Client: The target is a bacterial YopX protein domain-containing protein.

Target sequence: MTIRYFRRVEERINESAWLIEQKNTVTEYDEDADVGFIGGRIQFKDGSVFHFKEILIGEKRHYRFHYMDGENNLISRWDTAPHHKELKTFPYHVHLADAVKECESVTLIGILDKIETIVIDRLEDLS

Starting nanobody sequence: QLQLVESGGGLVQAGGSMRLSCAASGTLDIRAMGWHRQAPGKQRELVARIARRYPYYDDSVKGRFTISRDNTKNTVYLQMNSLKVEDTAVYYCAALVIKEDPINPLTFYWGQGTQVTVSS

Predicted complex (target, then binder):
């Protein structure tokens, strides 16, 4: 399960290679404890940057996904941090530059999909 | 649903030229179109892709291949010049589509592939 998930994430990142300037990823898996970690940094050709990490403990997930523009301003953040307990989607929520909004549980692959559309649009505007 | 109709392909001598076409039919929002290729015994690889106007080329074809898109017809073209024997492969049209799935809004649709054979 965990190794197959990490493989899926790496494959998804490779499908975005046409938009990526630089990337690195780190994965670790302790099979005996069933604890996994995947994290990395992706710089896209529009100058934007995506930092991500996700910890898998059995069937539970803890993550922080952080997407910034080329001037290091936050575009979006998605995490499981408990600092917005009043939202219906606690502990799952999204941080926008101006506001916190309710969100459904997200996946790393789904966030990569959303970022790809943003990067495509920006590259179209620059070209 | 999206259907991709590929045309072109065949046999050509090294140094020659060939043009591939791929027309998409359907009502889906197509973000990008392009070609991948798979040579015998090798993994499928991205050759070229174009969004509305922004093109990408693999380094192995840069300067020799030109991708273009007619957005009014949802058709993509790959002009392949200065062909080499190592360009021999099955070429698959691919379309990157936005779907109504709010969790995973992007997916690929694939053509059936067309053989390009470059003889020395």
């Amino acid at each position: 399960m965990t190794i197959r998930y990490f493989r899926r994430v790496e494959e998804r990142i490779n499908e975005s290679a046409w938009l990526i300037e630089q990337k690195n990823t780190v994965t670790e898996y302790d099979e005996d404890a069933d604890v996994g970690f995947i994290g990395g940094r992706i710089q896209f050709k529009d100058g934007s940057v995506f930092h991500f990490k996700e910890i898998l403990i059995g069937e539970k997930r803890h993550y922080r996904f952080h997407y910034m523009d080329g001037e290091n301003n936050l575009i979006s953040r998605w995490d499981t941090a408990p600092h917005h307990k009043e939202l219906k989607t606690f502990p799952y929520h999204v941080h926008l530059a101006d506001a916190v909004k309710e969100c459904e549980s997200v996946t790393l692959i789904g966030i990569l999909d959303k970022i790809e559309t943003i990067v495509i649009d920006r590259l179209e505007d620059l070209s | 649903q999206l259907q991709l109709v590929e045309s072109g392909g065949g046999l050509v001598q090294a140094g020659g030229s060939m043009r591939l076409s791929c027309a998409a039919s359907g009502t889906l929002d197509i973000r990008a179109m392009g070609w991948h290729r798979q040579a015998p015994g090798k993994q499928r690889e991205l050759v070229a892709r174009i969004a509305r106007r922004y093109p990408y080329y693999d380094d192995s074809v840069k300067g020799r291949f030109t991708i273009s898109r007619d957005n009014t017809k949802n058709t993509v073209y790959l002009q392949m010049n200065s062909l080499k024997v190592e360009d021999t492969a099955v070429y698959y049209c691919a379309a990157l589509v936005i779907k109504e799935d709010p969790i995973n809004p992007l997916t690929f649709y694939w053509g059936q592939g067309t053989q390009v054979t470059v003889s020395s």

Consultant: Every structure and binding effect we discuss is computed, and none is measured.

Client: If the binder carries Arg49Tyr, numbering sequentially along each chain, does its predicted binding get stronger?

Consultant: No, it weakens instead. Arg49, in the binder's CDR2, rests against the target's Trp18, and tyrosine does too. A few contacts even appear elsewhere, so the contacts don't explain the decline. Arginine's positive charge may suit the aromatic ring and the target's nearby Glu15. The starting design remains the running best.

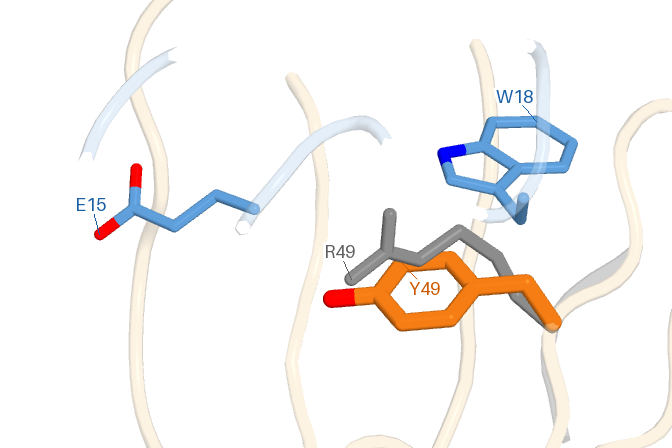
Arg49Tyr, with the old side chain in gray, the new one in orange, and target residues Glu15 and Trp18 in blue. Each close-up shows one of several predicted models, with close polar atoms joined by dashes; a bond that most other predictions lack is treated as absent in the text.

Client: Does the Leu106His candidate outperform the running best at binding?

Consultant: Yes, it is predicted to outperform it. In CDR3, Leu106 lies against the target's helical residues Asp113, Glu116 and Thr117. Histidine keeps the Asp113 contact, reaches the target's Arg12 and hydrogen-bonds to Glu116. That polar pairing may outweigh losing Thr117 and the contact between binder Pro105 and Asp113. His106 is carried forward.

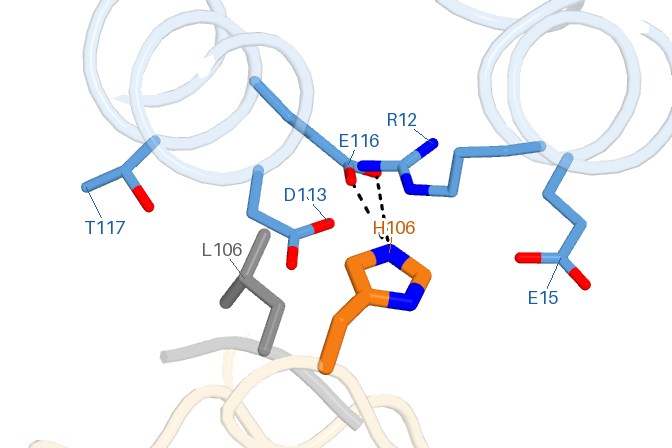
Leu106His beside target residues Arg12, Asp113, Glu116 and Thr117.

Client: Is Tyr54Asp an upgrade?

Consultant: No, it is a large predicted downgrade. Tyr54 in CDR2 leans on the target's Leu123, while its backbone hydrogen-bonds to the target's Glu124. With aspartate, no reliable binding arrangement emerges. Plausibly, it both removes a broad packing surface and brings negative charge toward an acidic neighbor.

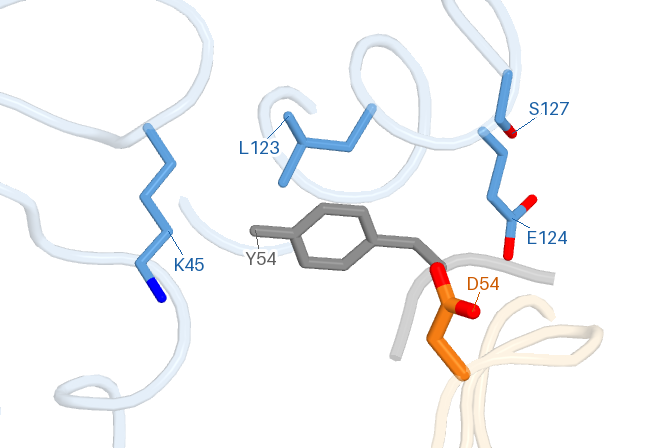
Tyr54Asp with target residues Lys45, Leu123, Glu124 and Ser127.

Client: Does Tyr54Gln give the target a stronger partner than the running best?

Consultant: No, a much weaker one is expected. This candidate cannot be placed on the target with confidence either. Glutamine is neutral, so charge repulsion cannot account for both results. The likelier common cause is losing the aromatic ring against the target's Leu123.

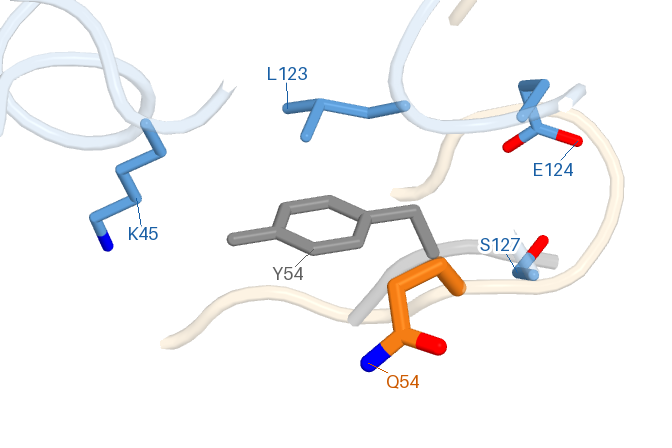
Tyr54Gln with target residues Lys45, Leu123, Glu124 and Ser127.

Client: If the binder carries Arg49Asp, does its binding get stronger?

Consultant: No, predicted binding weakens sharply. Arginine reaches the target's Trp18, whereas the aspartate candidate has no dependable pose. Aspartate is short and negative, so it probably covers the ring poorly and may repel the target's Glu15. That fits the milder loss with tyrosine, which preserves the packing.

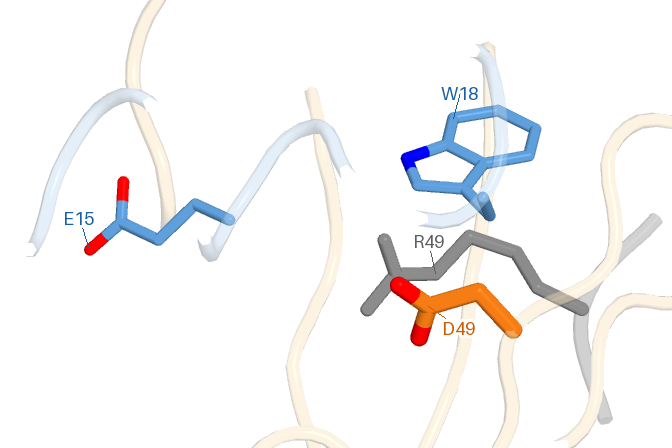
Arg49Asp near target residues Glu15 and Trp18.

Client: Does the His106Glu candidate outperform the running best?

Consultant: No, it is predicted to underperform by a wide margin. Glutamate forms a salt bridge with the target's Arg12, but gives up histidine's hydrogen bond to the target's Glu116 and puts negative charge close to both that residue and Asp113. Repulsion from this acidic patch appears to cost more than the salt bridge returns.

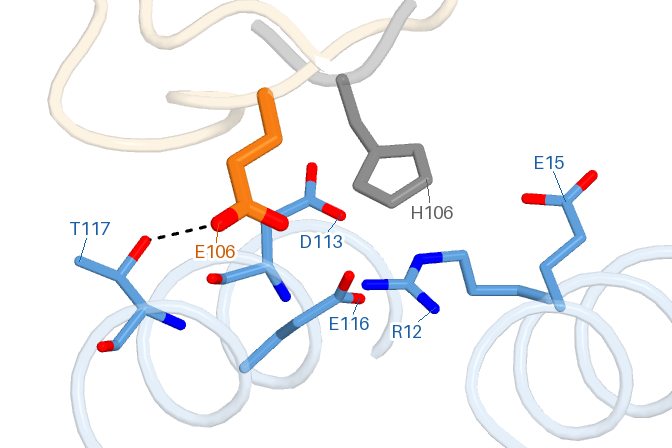
His106Glu among target residues Arg12, Asp113, Glu116 and Thr117.

Client: Is Arg31Lys together with Ile98Leu an upgrade?

Consultant: No, the prediction is a steep downgrade. Arg31 in CDR1 makes a salt bridge with the target's Asp121, and Ile98 in CDR3 only grazes the target's Thr117. With both mutations, the binder's placement is uncertain. Lysine keeps the charge but lacks arginine's reach and forked hydrogen-bonding tip, which could matter, though this pair alone cannot assign the blame.

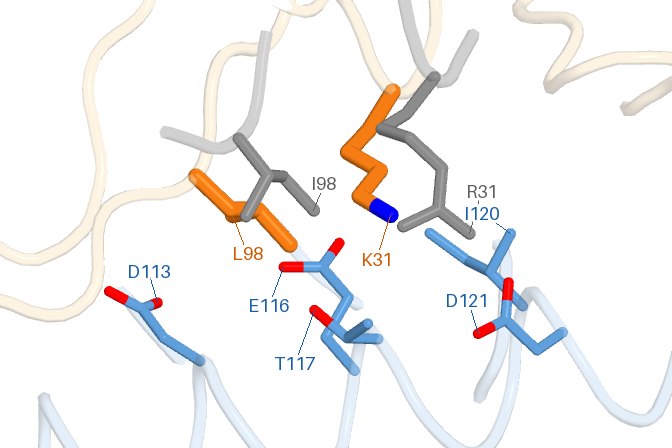
Arg31Lys and Ile98Leu with target residues Thr117, Ile120 and Asp121.

Client: Do Arg52His and Tyr56Ile give the target a stronger partner?

Consultant: No, a far weaker one in the predictions. In CDR2, Arg52 hydrogen-bonds through its backbone to the target's Glu124, and Tyr56 sits against the target's Trp18. The candidate yields no trustworthy complex. Isoleucine may miss the aromatic contact, or histidine may alter the loop's shape, but their effects cannot be separated.

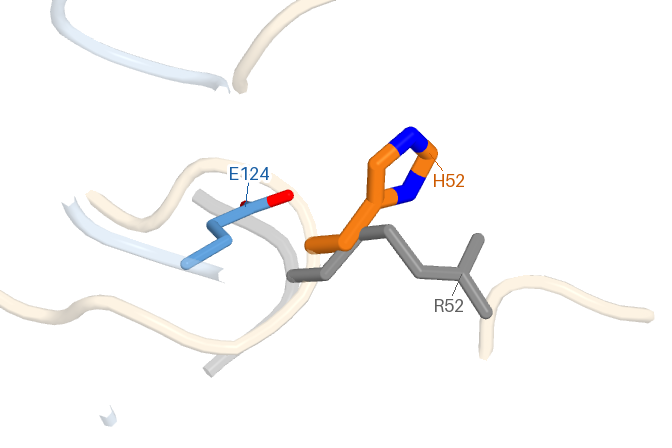
Arg52His beside target residue Glu124.

Client: If the binder carries Ala51Leu and Arg53Ile, does it bind more strongly?

Consultant: No, its computed binding weakens greatly. In CDR2, Ala51 touches only the target's Glu124, while leucine also meets Trp18, Ile120 and Leu123. Ile53 touches the target's Ser127 but loses Arg53's hydrogen bonds to Glu124. The backbones of binder Arg52 and Tyr54 lose theirs as well, and binder Ala32 leaves Trp18. Other contacts form, including a salt bridge from binder Arg31 to Glu124, but they apparently cannot replace the loop's original backbone grip. Either mutation could be responsible.

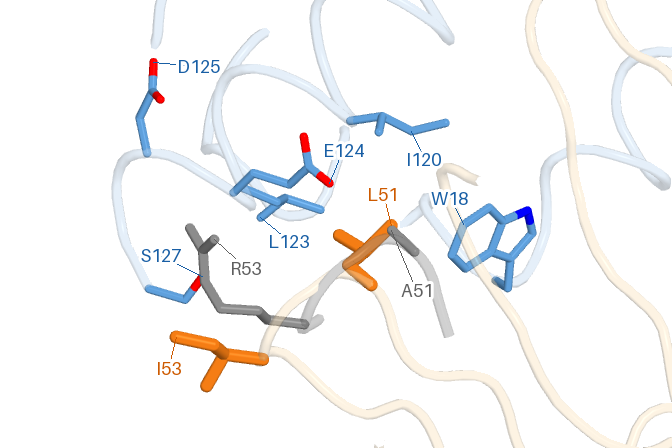
Ala51Leu and Arg53Ile with target residues Trp18, Ile120, Leu123, Glu124 and Ser127.

Client: Does the candidate with Ile98Leu and His106Leu outperform the running best?

Consultant: Yes, it is predicted to, and it becomes the running best. Leu106 trades histidine's contact with target Arg12 and hydrogen bond to target Glu116 for packing along Asp113, Glu116 and Thr117, plus a backbone hydrogen bond to Asp113. Binder Pro105 also regains Asp113. Since position 106 is back to leucine, only Ile98Leu separates this design from the start, so it accounts for the gain over that design. The contacts don't show why: Leu98, like isoleucine, just brushes Thr117.

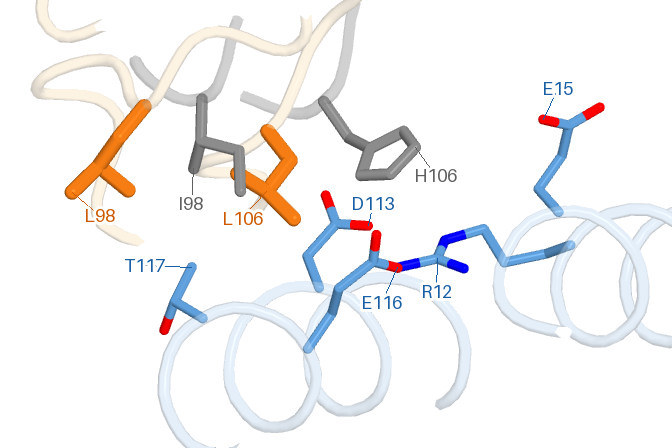
His106Leu and Ile98Leu with target residues Arg12, Asp113, Glu116 and Thr117.

Client: Is Arg49Lys with Leu106Lys an upgrade?

Consultant: No, it is a major downgrade in predicted binding. Arg49 covers the target's Trp18 and Leu106 fits along the target's helix at Asp113, Glu116 and Thr117, but the double lysine candidate finds no convincing pose. Neither mutation can be singled out. Adding positive charge near acidic residues seems insufficient when the shapes of two packing side chains also change.

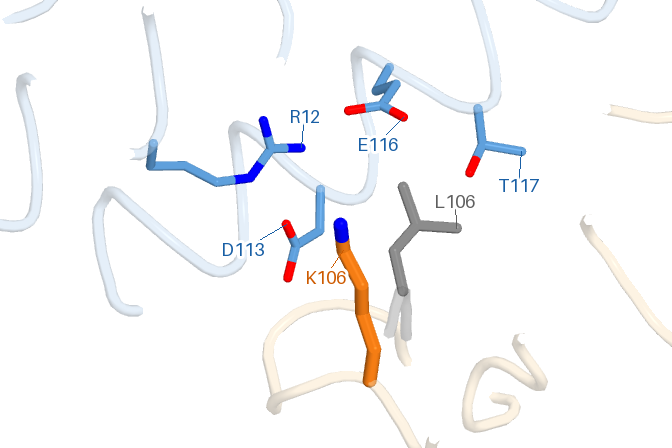
Leu106Lys near target residues Arg12, Asp113, Glu116 and Thr117.

Client: Do Tyr56Trp and Lys99Ser give the target a stronger partner than the running best?

Consultant: No, an equivalent one is predicted, so neither is kept. Tryptophan maintains Tyr56's contact with the target's Trp18, and binder Arg49 gains a hydrogen bond to the backbone of the target's Glu15. Position 99 in CDR3 has no consistent target contact as lysine or serine. This suggests that position 56 accepts another aromatic ring, although offsetting effects are possible.

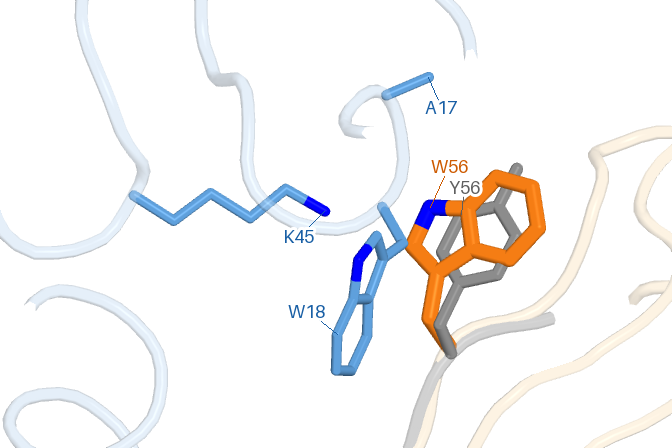
Tyr56Trp with target residues Ala17, Trp18 and Lys45.

Client: If the binder carries Ala51Arg, does its binding get stronger?

Consultant: No, it is expected to weaken severely. Ala51 sits against the target's Glu124, yet offering that acid a positive partner leaves the binder without a reliable placement. Space is probably the limit, which would also fit the rearranged contacts in the candidate containing Leu51.

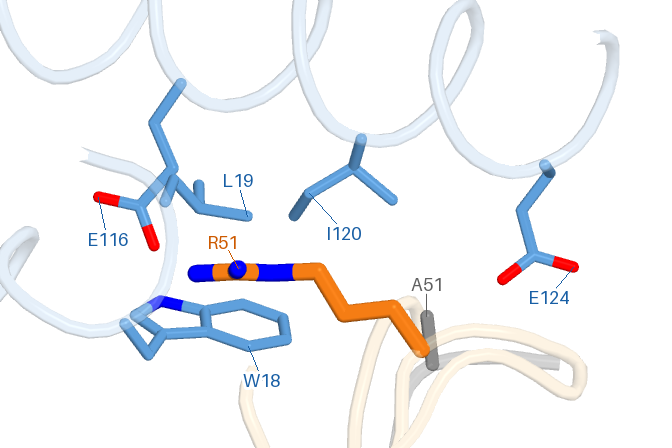
Ala51Arg laid onto the earlier design's pose, with target residues Trp18, Leu19, Glu116, Ile120 and Glu124.

Client: Does the Arg31Gly candidate outperform the running best?

Consultant: No, it underperforms heavily in the predictions. Glycine removes the side chain that forms the salt bridge with the target's Asp121, and the resulting complex is too uncertain to read. It may also loosen CDR1. Alongside the earlier candidate containing Lys31, this suggests a preference for arginine itself.

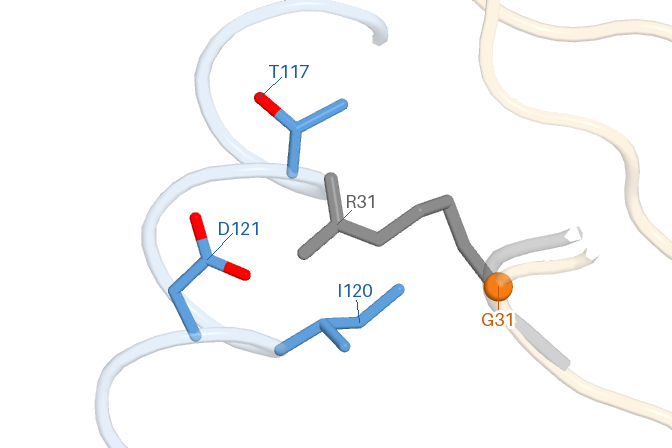
Arg31Gly beside target residues Thr117, Ile120 and Asp121.

Client: Is Ile103Asp an upgrade?

Consultant: No, a predicted downgrade. Ile103 in CDR3 rests on Ser105 in a target loop, whereas aspartate loses that contact and only skims the target's Gly110. A charged group is costly to draw out of water, and this one appears to find no partner in return.

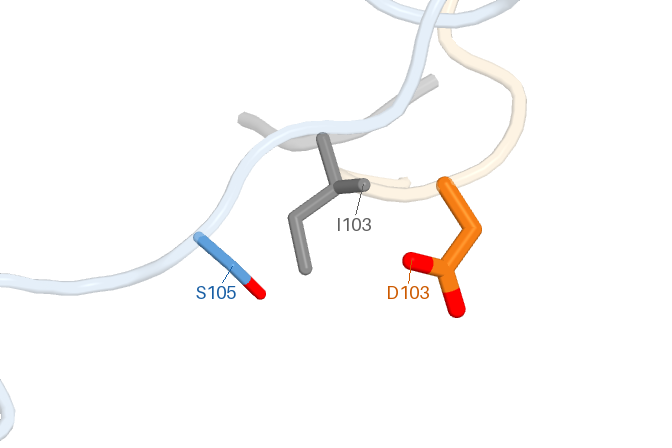
Ile103Asp next to target residue Ser105.

Client: Do Tyr54Arg and Leu96Val give the target a stronger partner?

Consultant: No, the modelled partner is much weaker, with no clear bound pose. The pair removes Tyr54's ring from the target's Leu123 and shortens Leu96, a CDR3 residue in light contact with the target's Trp18, Glu116 and Ile120. The result agrees with the other replacements of Tyr54, but valine may contribute too.

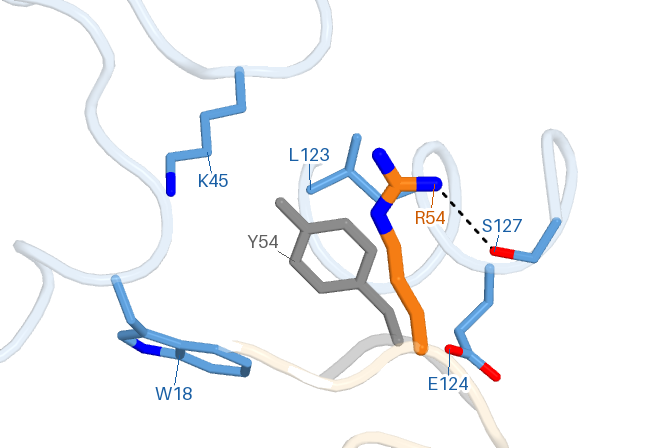
Tyr54Arg with target residues Trp18, Lys45, Leu123 and Glu124.

Client: If the running best, now with Leu98 and Leu106, carries Arg49Asp, does binding get stronger?

Consultant: No, predicted binding again falls sharply. Arginine's contact with the target's Trp18 gives way to an unresolved complex. The changes in CDR3 do not rescue this mutation, which suggests a problem local to position 49.

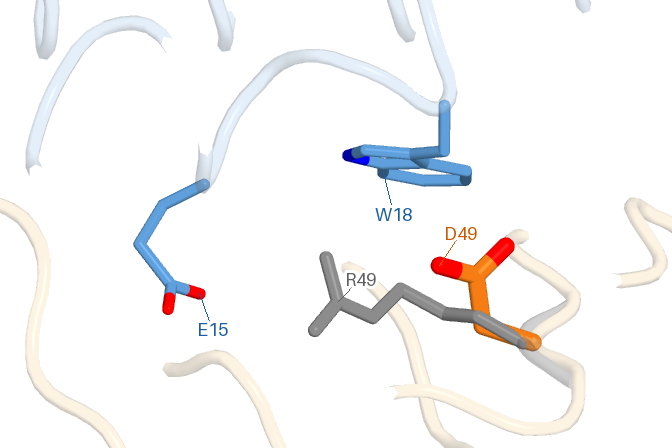
Arg49Asp laid onto the earlier design's pose, with target residues Glu15 and Trp18.

Client: Does the Asn104Tyr candidate outperform the running best?

Consultant: Yes, it is predicted to bind better, and the mutation is kept. Asn104 in CDR3 makes only glancing contact with the target's Ile109, Gly110 and Asp113. Tyrosine settles against the target's Thr107, Ile109 and Gly110 and hydrogen-bonds to Thr107. Its larger ring probably fills space that asparagine leaves open where the target's loop meets the helix.

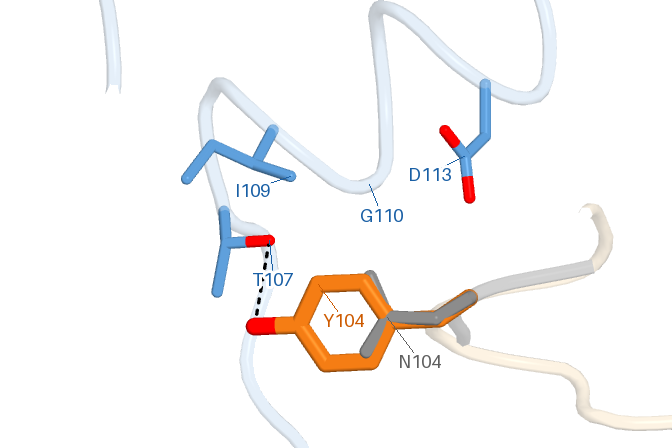
Asn104Tyr with target residues Thr107, Ile109, Gly110 and Asp113.

Client: Which design ranks best overall?

Consultant: The one carrying Ile98Leu and Asn104Tyr, whose predicted binding is far better than that of the start.

Its sequence is: QLQLVESGGGLVQAGGSMRLSCAASGTLDIRAMGWHRQAPGKQRELVARIARRYPYYDDSVKGRFTISRDNTKNTVYLQMNSLKVEDTAVYYCAALVLKEDPIYPLTFYWGQGTQVTVSS

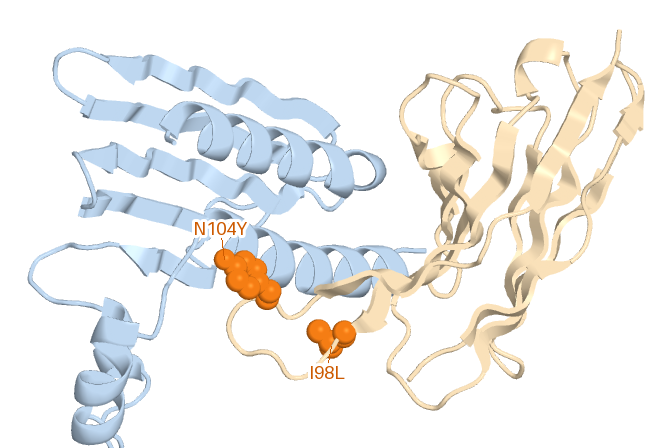
The whole final complex, with the target in pale blue, the binder in pale orange, and the Ile98Leu and Asn104Tyr side chains as orange spheres.

Client: What does this target want from a binder?

Consultant: The predictions favor a binder that follows the target's helical surface from Ile109 to Glu124 and also covers its Trp18. In CDR1, that means arginine at 31 to pair with the target's Asp121. In CDR2, they favor a small residue at 51 and tyrosine at 54 against the target's Leu123, with the backbone of residues 52 to 54 holding the target's Glu124. Around Trp18, the binder offers Ala32, arginine at 49 and an aromatic ring at 56.

In CDR3, the preferred combination is leucine at 98, isoleucine at 103, tyrosine at 104 and leucine at 106, where histidine also does well alongside Ile98. Binder Pro102 and Pro105 add contacts around the target's Asp113 and Lys114.

The predictions argue against acidic side chains at binder positions 49, 54, 103 and 106, bulk at 51, and giving up Arg31 or Tyr54. They also discourage pursuing a new salt bridge when it comes with like charges close by or disturbs the backbone hydrogen bonds of CDR2.